Biochemist: A lysine on a target loop sits among several VL side chains of the starting antibody Fv. The target is an immunoglobulin V-set domain-containing protein from Testudinoidea.

Its sequence is MAQSQPQEWGLAMGRAMELSGILGGSVTFPLEIPAAEQFEIAAWTVNTNSLVTVTPGKPPNVVLIDKKNYHGRLRILDESYSLQITHLRMEDTGQYRADVNTDKGSVTKRFTLRVYSKSALTQQGALLYPMSPFCTSL

The starting Fv is VH: QVQLVESGGGLVKPGGSLRLSCVSSGFNFRVYQMSWVRQAPGGGLEWVANIFFNGNNIYYVDSVKGRFTSSRDNTKNSLFLQLNSLRAEDTGIYYCTRINNGLDNWGQGTLVTVSS VL: DVVLTQSPLSLPVILGQPASISCRSSQSLENGYGDNYLNWFQQRPGQSPRRLIYKASNRDSGVPERFSGSGSGTDFTLEISRVEAEDVGIYYCMQDLETLYTFGQGTKVEIK

Computed backbone of the complex, before any changes:
Amino acid sequence: MAQSQPQEWGLAMGRAMELSGILGGSVTFPLEIPAAEQFEIAAWTVNTNSLVTVTPGKPPNVVLIDKKNYHGRLRILDESYSLQITHLRMEDTGQYRADVNTDKGSVTKRFTLRVYSKSALTQQGALLYPMSPFCTSL
Amino acid sequence: QVQLVESGGGLVKPGGSLRLSCVSSGFNFRVYQMSWVRQAPGGGLEWVANIFFNGNNIYYVDSVKGRFTSSRDNTKNSLFLQLNSLRAEDTGIYYCTRINNGLDNWGQGTLVTVSS
Amino acid sequence: DVVLTQSPLSLPVILGQPASISCRSSQSLENGYGDNYLNWFQQRPGQSPRRLIYKASNRDSGVPERFSGSGSGTDFTLEISRVEAEDVGIYYCMQDLETLYTFGQGTKVEIK
């Protein structure tokens, strides 16, 4: 049982936010840039594939990198620069990453998305959570 | 005005190495992805590598994987390509390009000649 | 890999007349937003390539209006409405839909 230095590697690796989505619905990956920081760029990836880069603007300046696999299902929210996937598919399940630069430095934000079928959720017999105020397609 | 200036090309024997540099000006280098493209003596163009704005993700054409390494220094507005284990088929003009909805700006190129 | 096939590979042209270059892709270059990720480049003798068209039909800044791009899916065309002497060179199509960009073989344009 010789575990040496789990705290140091844990600090160097960001924790992933757990996200769940319903097949055919939408999910938002919150970027959560601190108000005291000036957002400069975010680059989104899934597993090892680049998806999109975003720079500031009204509307945000969006450059699609993965132009084929998501078929128009990627959106960037105007106010937060957060990534949204619409019309969720089971294969959208995966590890998502945002590499973010601000005037204060760089940070990596990690997300684990798991997509569920509607039958897996409705088998509980009742709506367990209130409807999201976001405009999602479920 | 966007400018991209490559350097570091030359004549080298097979198995040798070269380091290409590209110095940029006239735009905010740190927020753009960059690309390397090469042109064979017969005129054909081949994409070589793409590198993310902060250098964290780099993509290579299969023929150069394990031999070429791209990097960037955003404080010096500079893009680099390390060419190792060079082969005759790597001979060509190497261009530094900016990615902005495709390859919107190209340098003048630097010639790499691999010959025994 | 996405293969781009240009035709013709050699195009003799007459000054003042129209000219047309075709690029065919082995896979659709359309994304789900209605964009087609096909680019056209011009390389004049002794110069580096210059972008003319991006997303199939958008003329890049500073490119003369005589150049136009069209097409969707797998079939794309670059047109020069009235060829000028400065249009001599090699023209390439390129796709940037896939992560690994690929080019057509090039079309050499020469004045007759």
């Amino acid at each position: 049982m010789a575990q040496s230095q789990p705290q140091e590697w844990g600090l160097a690796m960001g924790r992933a936010m757990e996200l769940s989505g319903i097949l055919g619905g939408s999910v938002t990956f919150p970027l959560e840039i601190p108000a005291a920081e000036q957002f400069e760029i975010a680059a989104w990836t899934v597993n090892t594939n680049s998806l999109v880069t975003v720079t500031p603007g009204k509307p945000p300046n969006v450059v699609l990198i993965d132009k084929k696999n998501y078929h128009g299902r990627l959106r960037i929210l105007d106010e937060s620069y957060s990534l949204q996937i619409t019309h969720l598919r089971m294969e959208d399940t995966g590890q998502y990453r945002a590499d973010v630069n601000t005037d204060k430095g760089s940070v990596t934000k990690r997300f684990t998305l798991r997509v569920y079928s509607k039958s897996a959720l409705t088998q509980q017999g009742a709506l367990l959570y209130p409807m999201s105020p976001f405009c999602t397609s479920l | 005005q966007v400018q991209l200036v490559e350097s570091g090309g030359g004549l080298v024997k097979p198995g040798g190495s070269l380091r290409l540099s590209c110095v940029s000006s006239g735009f905010n280098f740190r927020v753009y992805q960059m690309s390397w493209v090469r042109q064979a003596p017969g005129g054909g163009l081949e994409w070589v590598a793409n590198i993310f704005f902060n250098g964290n993700n780099i993509y290579y054409v299969d023929s150069v994987k394990g031999r070429f390494t791209s990097s960037r220094d955003n404080t010096k507005n500079s893009l680099f390509l390390q060419l190792n284990s060079l082969r005759a088929e790597d001979t060509g003009i190497y261009y530094c390009t900016r990615i902005n909805n495709g390859l919107d700006n190209w340098g003048q190129g630097t010639l790499v000649t691999v010959s025994s | 890999d996405v293969v781009l096939t240009q035709s013709p590979l050699s195009l003799p042209v007459i000054l003042g007349q129209p000219a047309s270059i075709s690029c065919r892709s082995s896979q659709s270059l359309e994304n789900g937003y209605g964009d087609n990720y096909l680019n056209w480049f011009q390389q004049r003798p002794g110069q580096s390539p210059r972008r003319l068209i991006y997303k199939a039909s958008n003329r890049d800044s500073g490119v003369p209006e005589r150049f136009s791009g069209s097409g969707s899916g797998t079939d794309f065309t670059l047109e020069i409405s009235r060829v000028e002497a400065e249009d001599v060179g090699i023209y390439y199509c390129m796709q940037d839909l896939e992560t690994l960009y690929t080019f057509g073989q090039g079309t050499k344009v020469e004045i007759k």

Numbering runs sequentially along each chain. What kind of evidence is there?

Structural biologist: Structures and mutation effects alike are computed, not measured. That lysine is target Lys67, and on the VH side, two phenylalanines rest against the target's strands.

Biochemist: How does the VL Asn31Asp candidate bind compared with the starting design?

Structural biologist: It is predicted to bind more weakly. Asn31, in CDR-L1, only grazes target Leu64 and Lys67, and the aspartate version cannot be placed reliably. A negative charge near a lysine sounds attractive, so the contacts don't explain the loss.

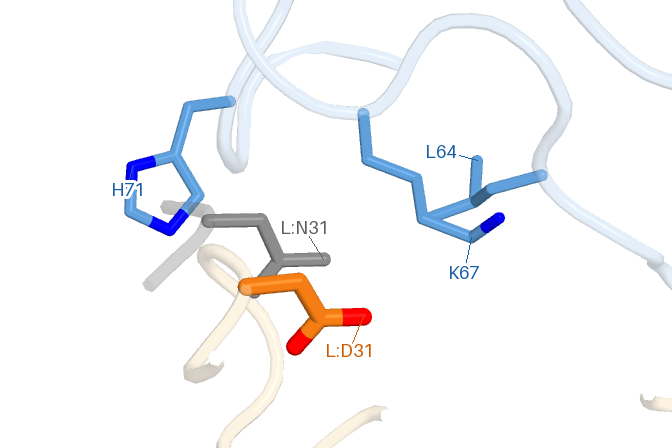
VL Asn31Asp near target Leu64, Lys67 and His71, with the old side chain gray, the new one orange and target residues blue. The close-ups each come from a single predicted structure, whose polar contacts are dashed; the description keeps to bonds found in a majority of the models.

Biochemist: Does VL Glu98Arg reduce affinity?

Structural biologist: Yes, predicted affinity drops. Glu98, in CDR-L3, forms a salt bridge with target Lys68. Arginine leaves the binding geometry uncertain, probably because it replaces attraction with repulsion.

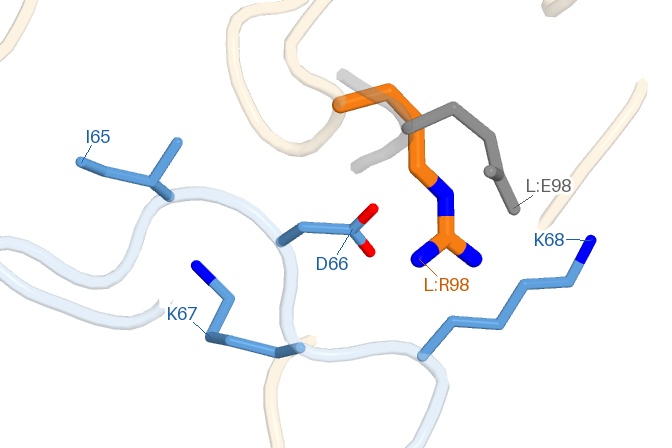
VL Glu98Arg beside target Ile65, Asp66, Lys67 and Lys68.

Biochemist: Does VH Val31Ile do anything to binding?

Structural biologist: Not really, it is neutral in the prediction. Either side chain at this CDR-H1 position leans on target Ile41, so the extra carbon seems to add little. Valine stays.

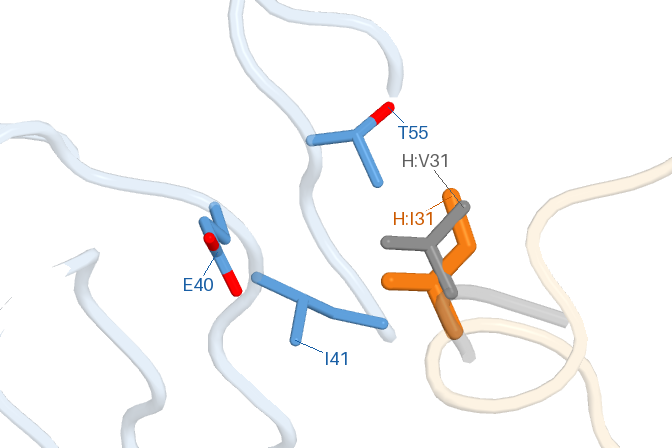
VH Val31Ile with target Glu40, Ile41 and Thr55.

Biochemist: Does binding rise after VH Asn54Thr?

Structural biologist: No, it is expected to fall. Asn54, in CDR-H2, lies just within reach of target Asp99, and threonine yields no dependable arrangement. The branched side chain may suit the loop less well, but such light contact settles little.

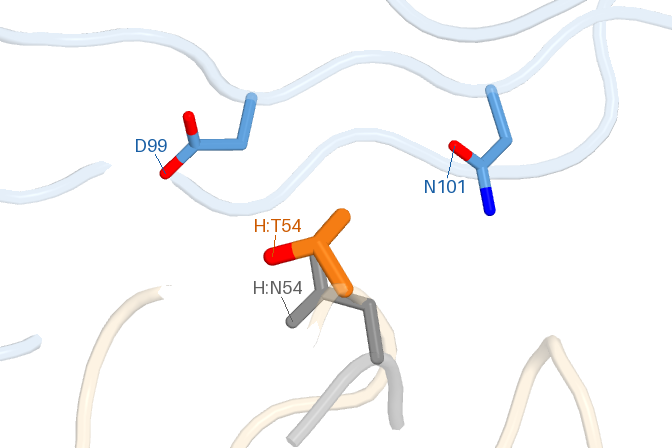
VH Asn54Thr near target Asp99 and Asn101.

Biochemist: How does VL Asp96Thr compare with the best design so far?

Structural biologist: Its modelled binding is weaker. Asp96, in CDR-L3, holds target Lys67 through a salt bridge and a backbone hydrogen bond. The threonine variant has no trustworthy placement, plausibly because the lysine loses its countercharge.

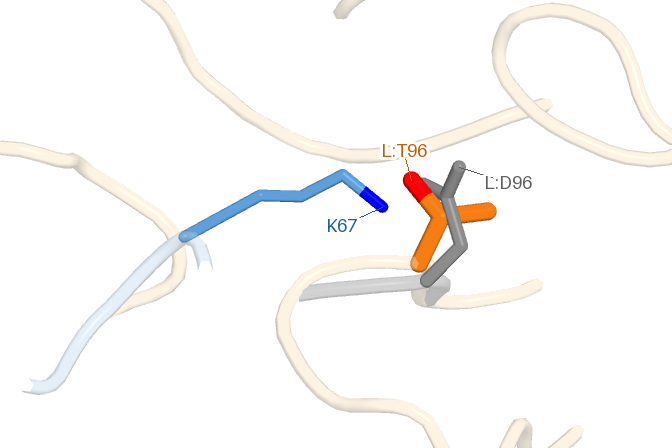
VL Asp96Thr and target Lys67, with the variant laid onto the earlier design's pose.

Biochemist: Does VH Phe53Asp lower affinity?

Structural biologist: Yes, it lowers the computed affinity. This CDR-H2 ring covers target Ile41, Ala43 and Asn101, while the aspartate complex is poorly defined. A small, charged group is probably a bad match for that largely nonpolar patch. The starting design still leads.

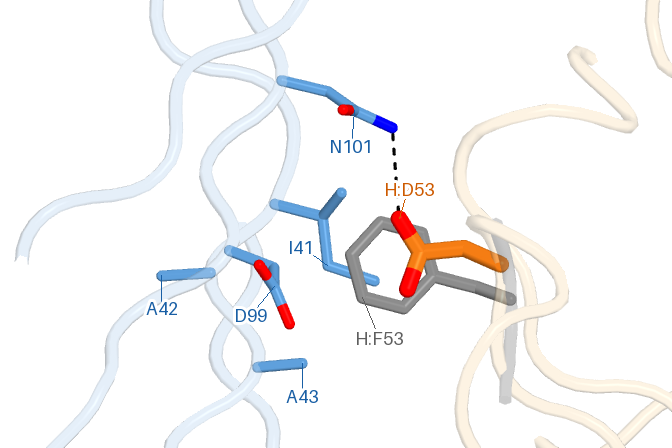
VH Phe53Asp among target Ile41, Ala42, Ala43, Asp99 and Asn101.

Biochemist: Does VL Leu97Tyr affect binding at all?

Structural biologist: Yes, it is predicted to strengthen it. Leucine at this CDR-L3 position meets target Lys67, whereas tyrosine reaches Lys68 too. An aromatic ring can lie along lysine's hydrocarbon stem and interact with its charge, which may explain the gain. This becomes the best design so far.

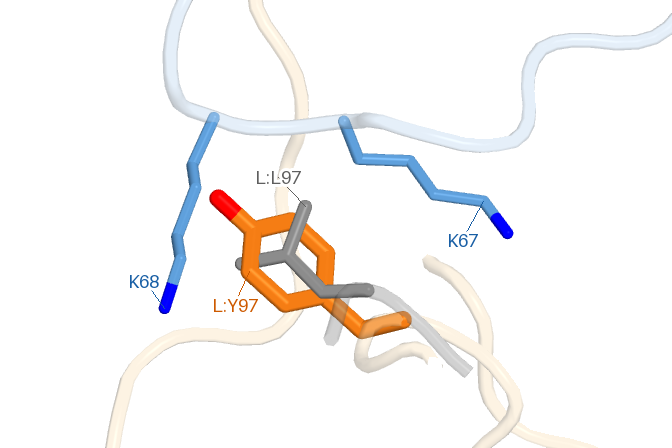
VL Leu97Tyr beside target Lys67 and Lys68.

Biochemist: Does binding go up with VH Phe53Tyr?

Structural biologist: No, it falls sharply in the model. Phenylalanine now lies against target Ile41, Ala42, Ala43 and Asn101, and adding a hydroxyl leaves no convincing complex. Taken with the aspartate result, that suggests this spot tolerates polar groups poorly. Phenylalanine stays.

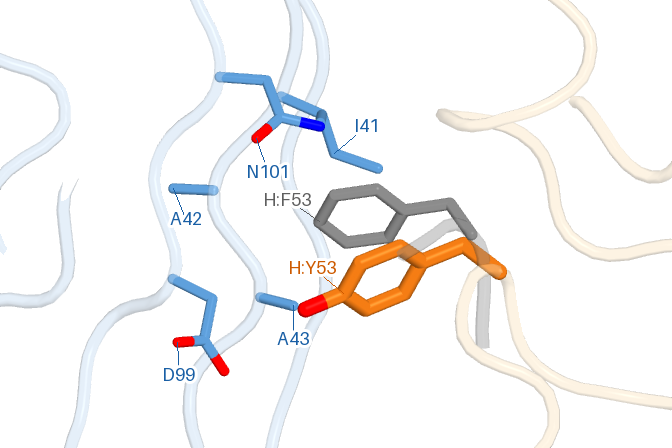
VH Phe53Tyr among target Ile41, Ala42, Ala43, Asp99 and Asn101.

Biochemist: How does a candidate combining VH Tyr59Trp, VL Gly32Ala and VL Tyr37Leu bind?

Structural biologist: Far more weakly than the best design so far, according to the prediction. VH Tyr59, in CDR-H2, hydrogen-bonds to target Ser50. In CDR-L1, Gly32 skims target Lys67, His71 and Gly72, and Tyr37 presses against Lys67. The variant's position on the target is unresolved. Losing a hydroxyl, glycine's flexibility or a ring beside the lysine could each matter, but the blame can't be divided. None is kept.

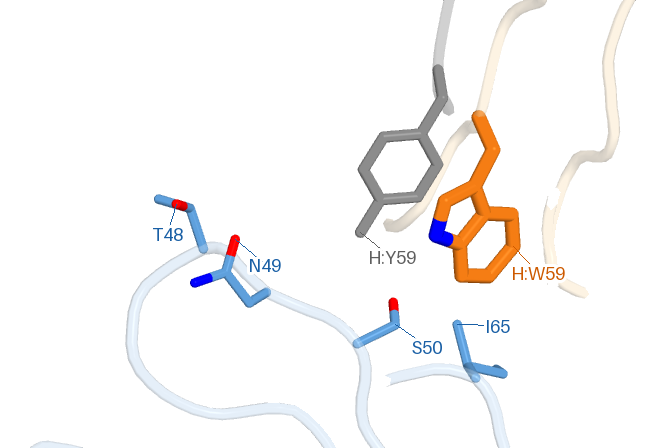
VH Tyr59Trp with target Thr48, Asn49, Ser50 and Ile65.

Biochemist: Does VL Tyr33Leu cost any affinity?

Structural biologist: Yes, predicted affinity declines. This CDR-L1 tyrosine sits against target Leu64 and Gly72 and hydrogen-bonds to the Leu74 backbone. Leucine, shorter and without a hydroxyl, merely brushes Gly72. VH Val31 picks up contact with target Glu40, apparently too little to compensate, so tyrosine remains.

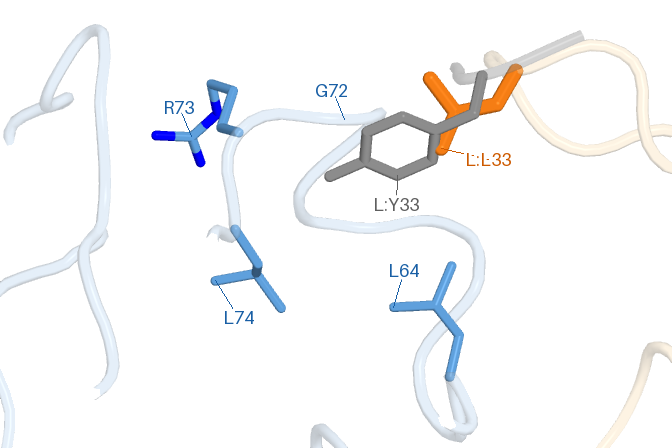
VL Tyr33Leu near target Leu64, Gly72, Arg73 and Leu74.

Biochemist: Does VH Phe52Leu make any difference?

Structural biologist: Yes, it strengthens modelled binding and is carried forward. The CDR-H2 phenylalanine touches target Ala43, Ser50, Thr53 and Ile65, while leucine keeps only Ala43. VH Asn57 trades a hydrogen bond to target Arg97 for one to the Thr48 backbone, and VH Tyr59 loses its bond to Ser50. Perhaps the smaller side chain lets the loop settle better, though the contacts alone don't account for the gain.

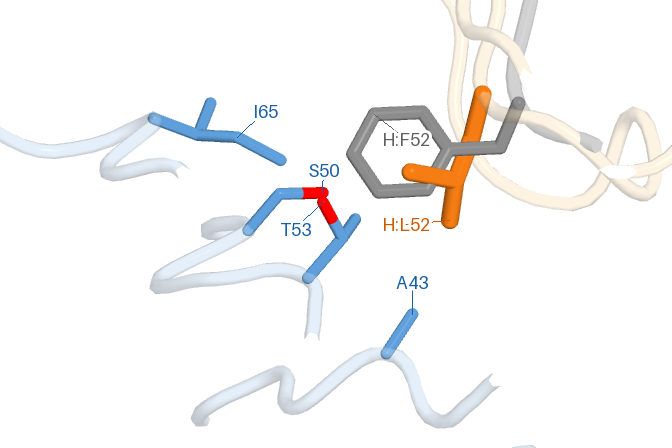
VH Phe52Leu with target Ala43, Ser50, Thr53 and Ile65.

Biochemist: Does binding increase after VL Glu30Leu?

Structural biologist: Yes, it is computed to rise, giving a new best design so far. Neither side chain at this CDR-L1 position touches the target consistently, so contacts offer no explanation. An indirect effect on loop shape or charge is possible.

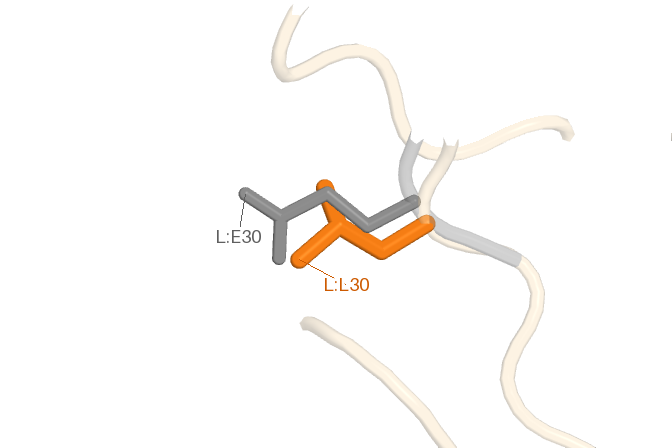
VL Glu30Leu, with no target residue close enough to be drawn.

Biochemist: How does binding compare with VH Val31Ile, VL Glu98Asp and VL Thr99Asn together?

Structural biologist: It is predicted to be tighter, and all three are kept. VH Ile31 meets target Ile41 as valine does, and VL Asp98 preserves the salt bridge to Lys68. In CDR-L3, Thr99 grazes target Ile65, while Asn99 also brushes Asn49 and Asp66. VH Tyr59 gains a hydrogen bond to target Asn49. Val31Ile alone is neutral in the starting design, but no single mutation can be credited here.

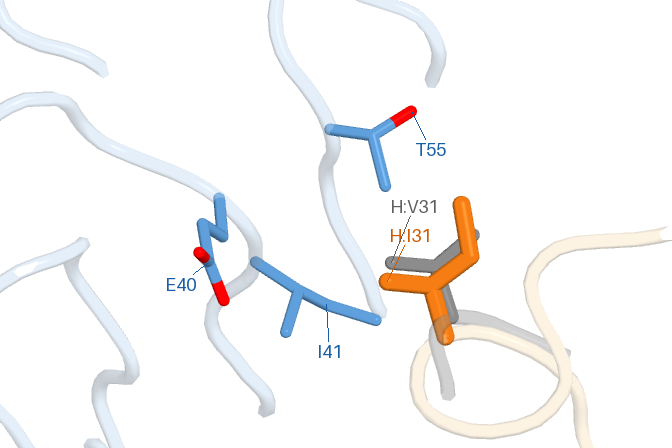
VH Val31Ile with target Glu40, Ile41 and Thr55.

Biochemist: Do VH Phe53Glu, VH Asn57Tyr and VL Tyr97Glu together reduce affinity?

Structural biologist: Yes, the predicted loss is large, and no credible complex emerges. Beforehand, VH Phe53 covers target Ile41 and Ala43, VH Asn57 hydrogen-bonds to Ser50 and the Thr48 backbone, and VL Tyr97 lies along Lys67 and Lys68. Glutamate on the nonpolar patch would fit the earlier losses at VH position 53, but the other mutations may contribute. All are discarded.

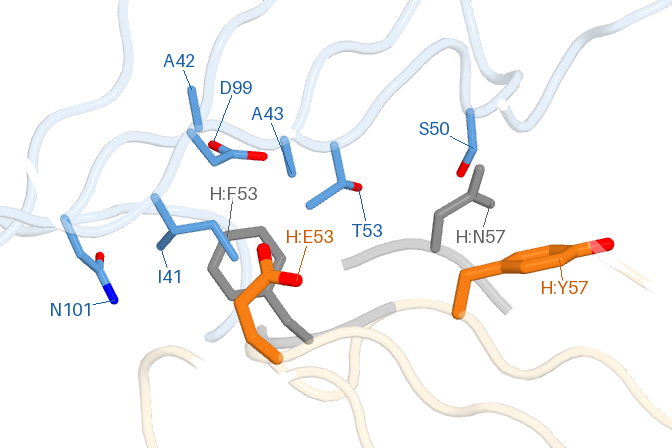
VH Phe53Glu and Asn57Tyr near target Ile41, Ala43, Ser50, Thr53, Asp99 and Asn101.

Biochemist: Which design comes out best overall?

Structural biologist: The one with VH Val31Ile and Phe52Leu plus VL Glu30Leu, Leu97Tyr, Glu98Asp and Thr99Asn. It is predicted to bind far better than the start, with moderate confidence in its interface.

Its sequence is VH: QVQLVESGGGLVKPGGSLRLSCVSSGFNFRIYQMSWVRQAPGGGLEWVANILFNGNNIYYVDSVKGRFTSSRDNTKNSLFLQLNSLRAEDTGIYYCTRINNGLDNWGQGTLVTVSS VL: DVVLTQSPLSLPVILGQPASISCRSSQSLLNGYGDNYLNWFQQRPGQSPRRLIYKASNRDSGVPERFSGSGSGTDFTLEISRVEAEDVGIYYCMQDYDNLYTFGQGTKVEIK

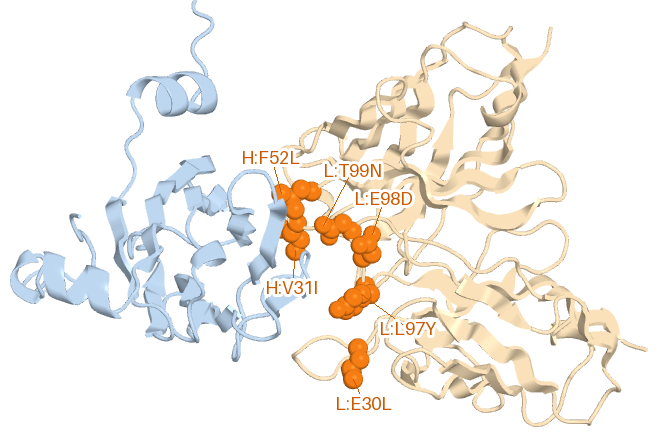
The final complex, with the target pale blue, the binder pale orange and side chains that differ from the start as orange spheres.

Biochemist: What does this target want from a binder?

Structural biologist: Around target Lys67 and Lys68, the predictions favor acids at VL 96 and 98 and tyrosine at VL 97, alongside VL Asn31 and Tyr37. VL Tyr33 supplies both a ring for target Leu64 and a hydrogen bond to the Leu74 backbone. Target Ile41 and Ala43 suit nonpolar partners: valine or isoleucine at VH 31, leucine at VH 52 and phenylalanine at VH 53.

Polar contacts complete the modelled interface. VH Arg30 pairs with target Glu40, VH Asn54 and Asn56 bond to target Asp99, and VH Asn57 and Tyr59 engage target Thr48 to Ser50. The predictions disfavor polar or charged groups at VH 53, a positive charge at VL 98, threonine at VL 96 or VH 54, aspartate at VL 31 and leucine at VL 33.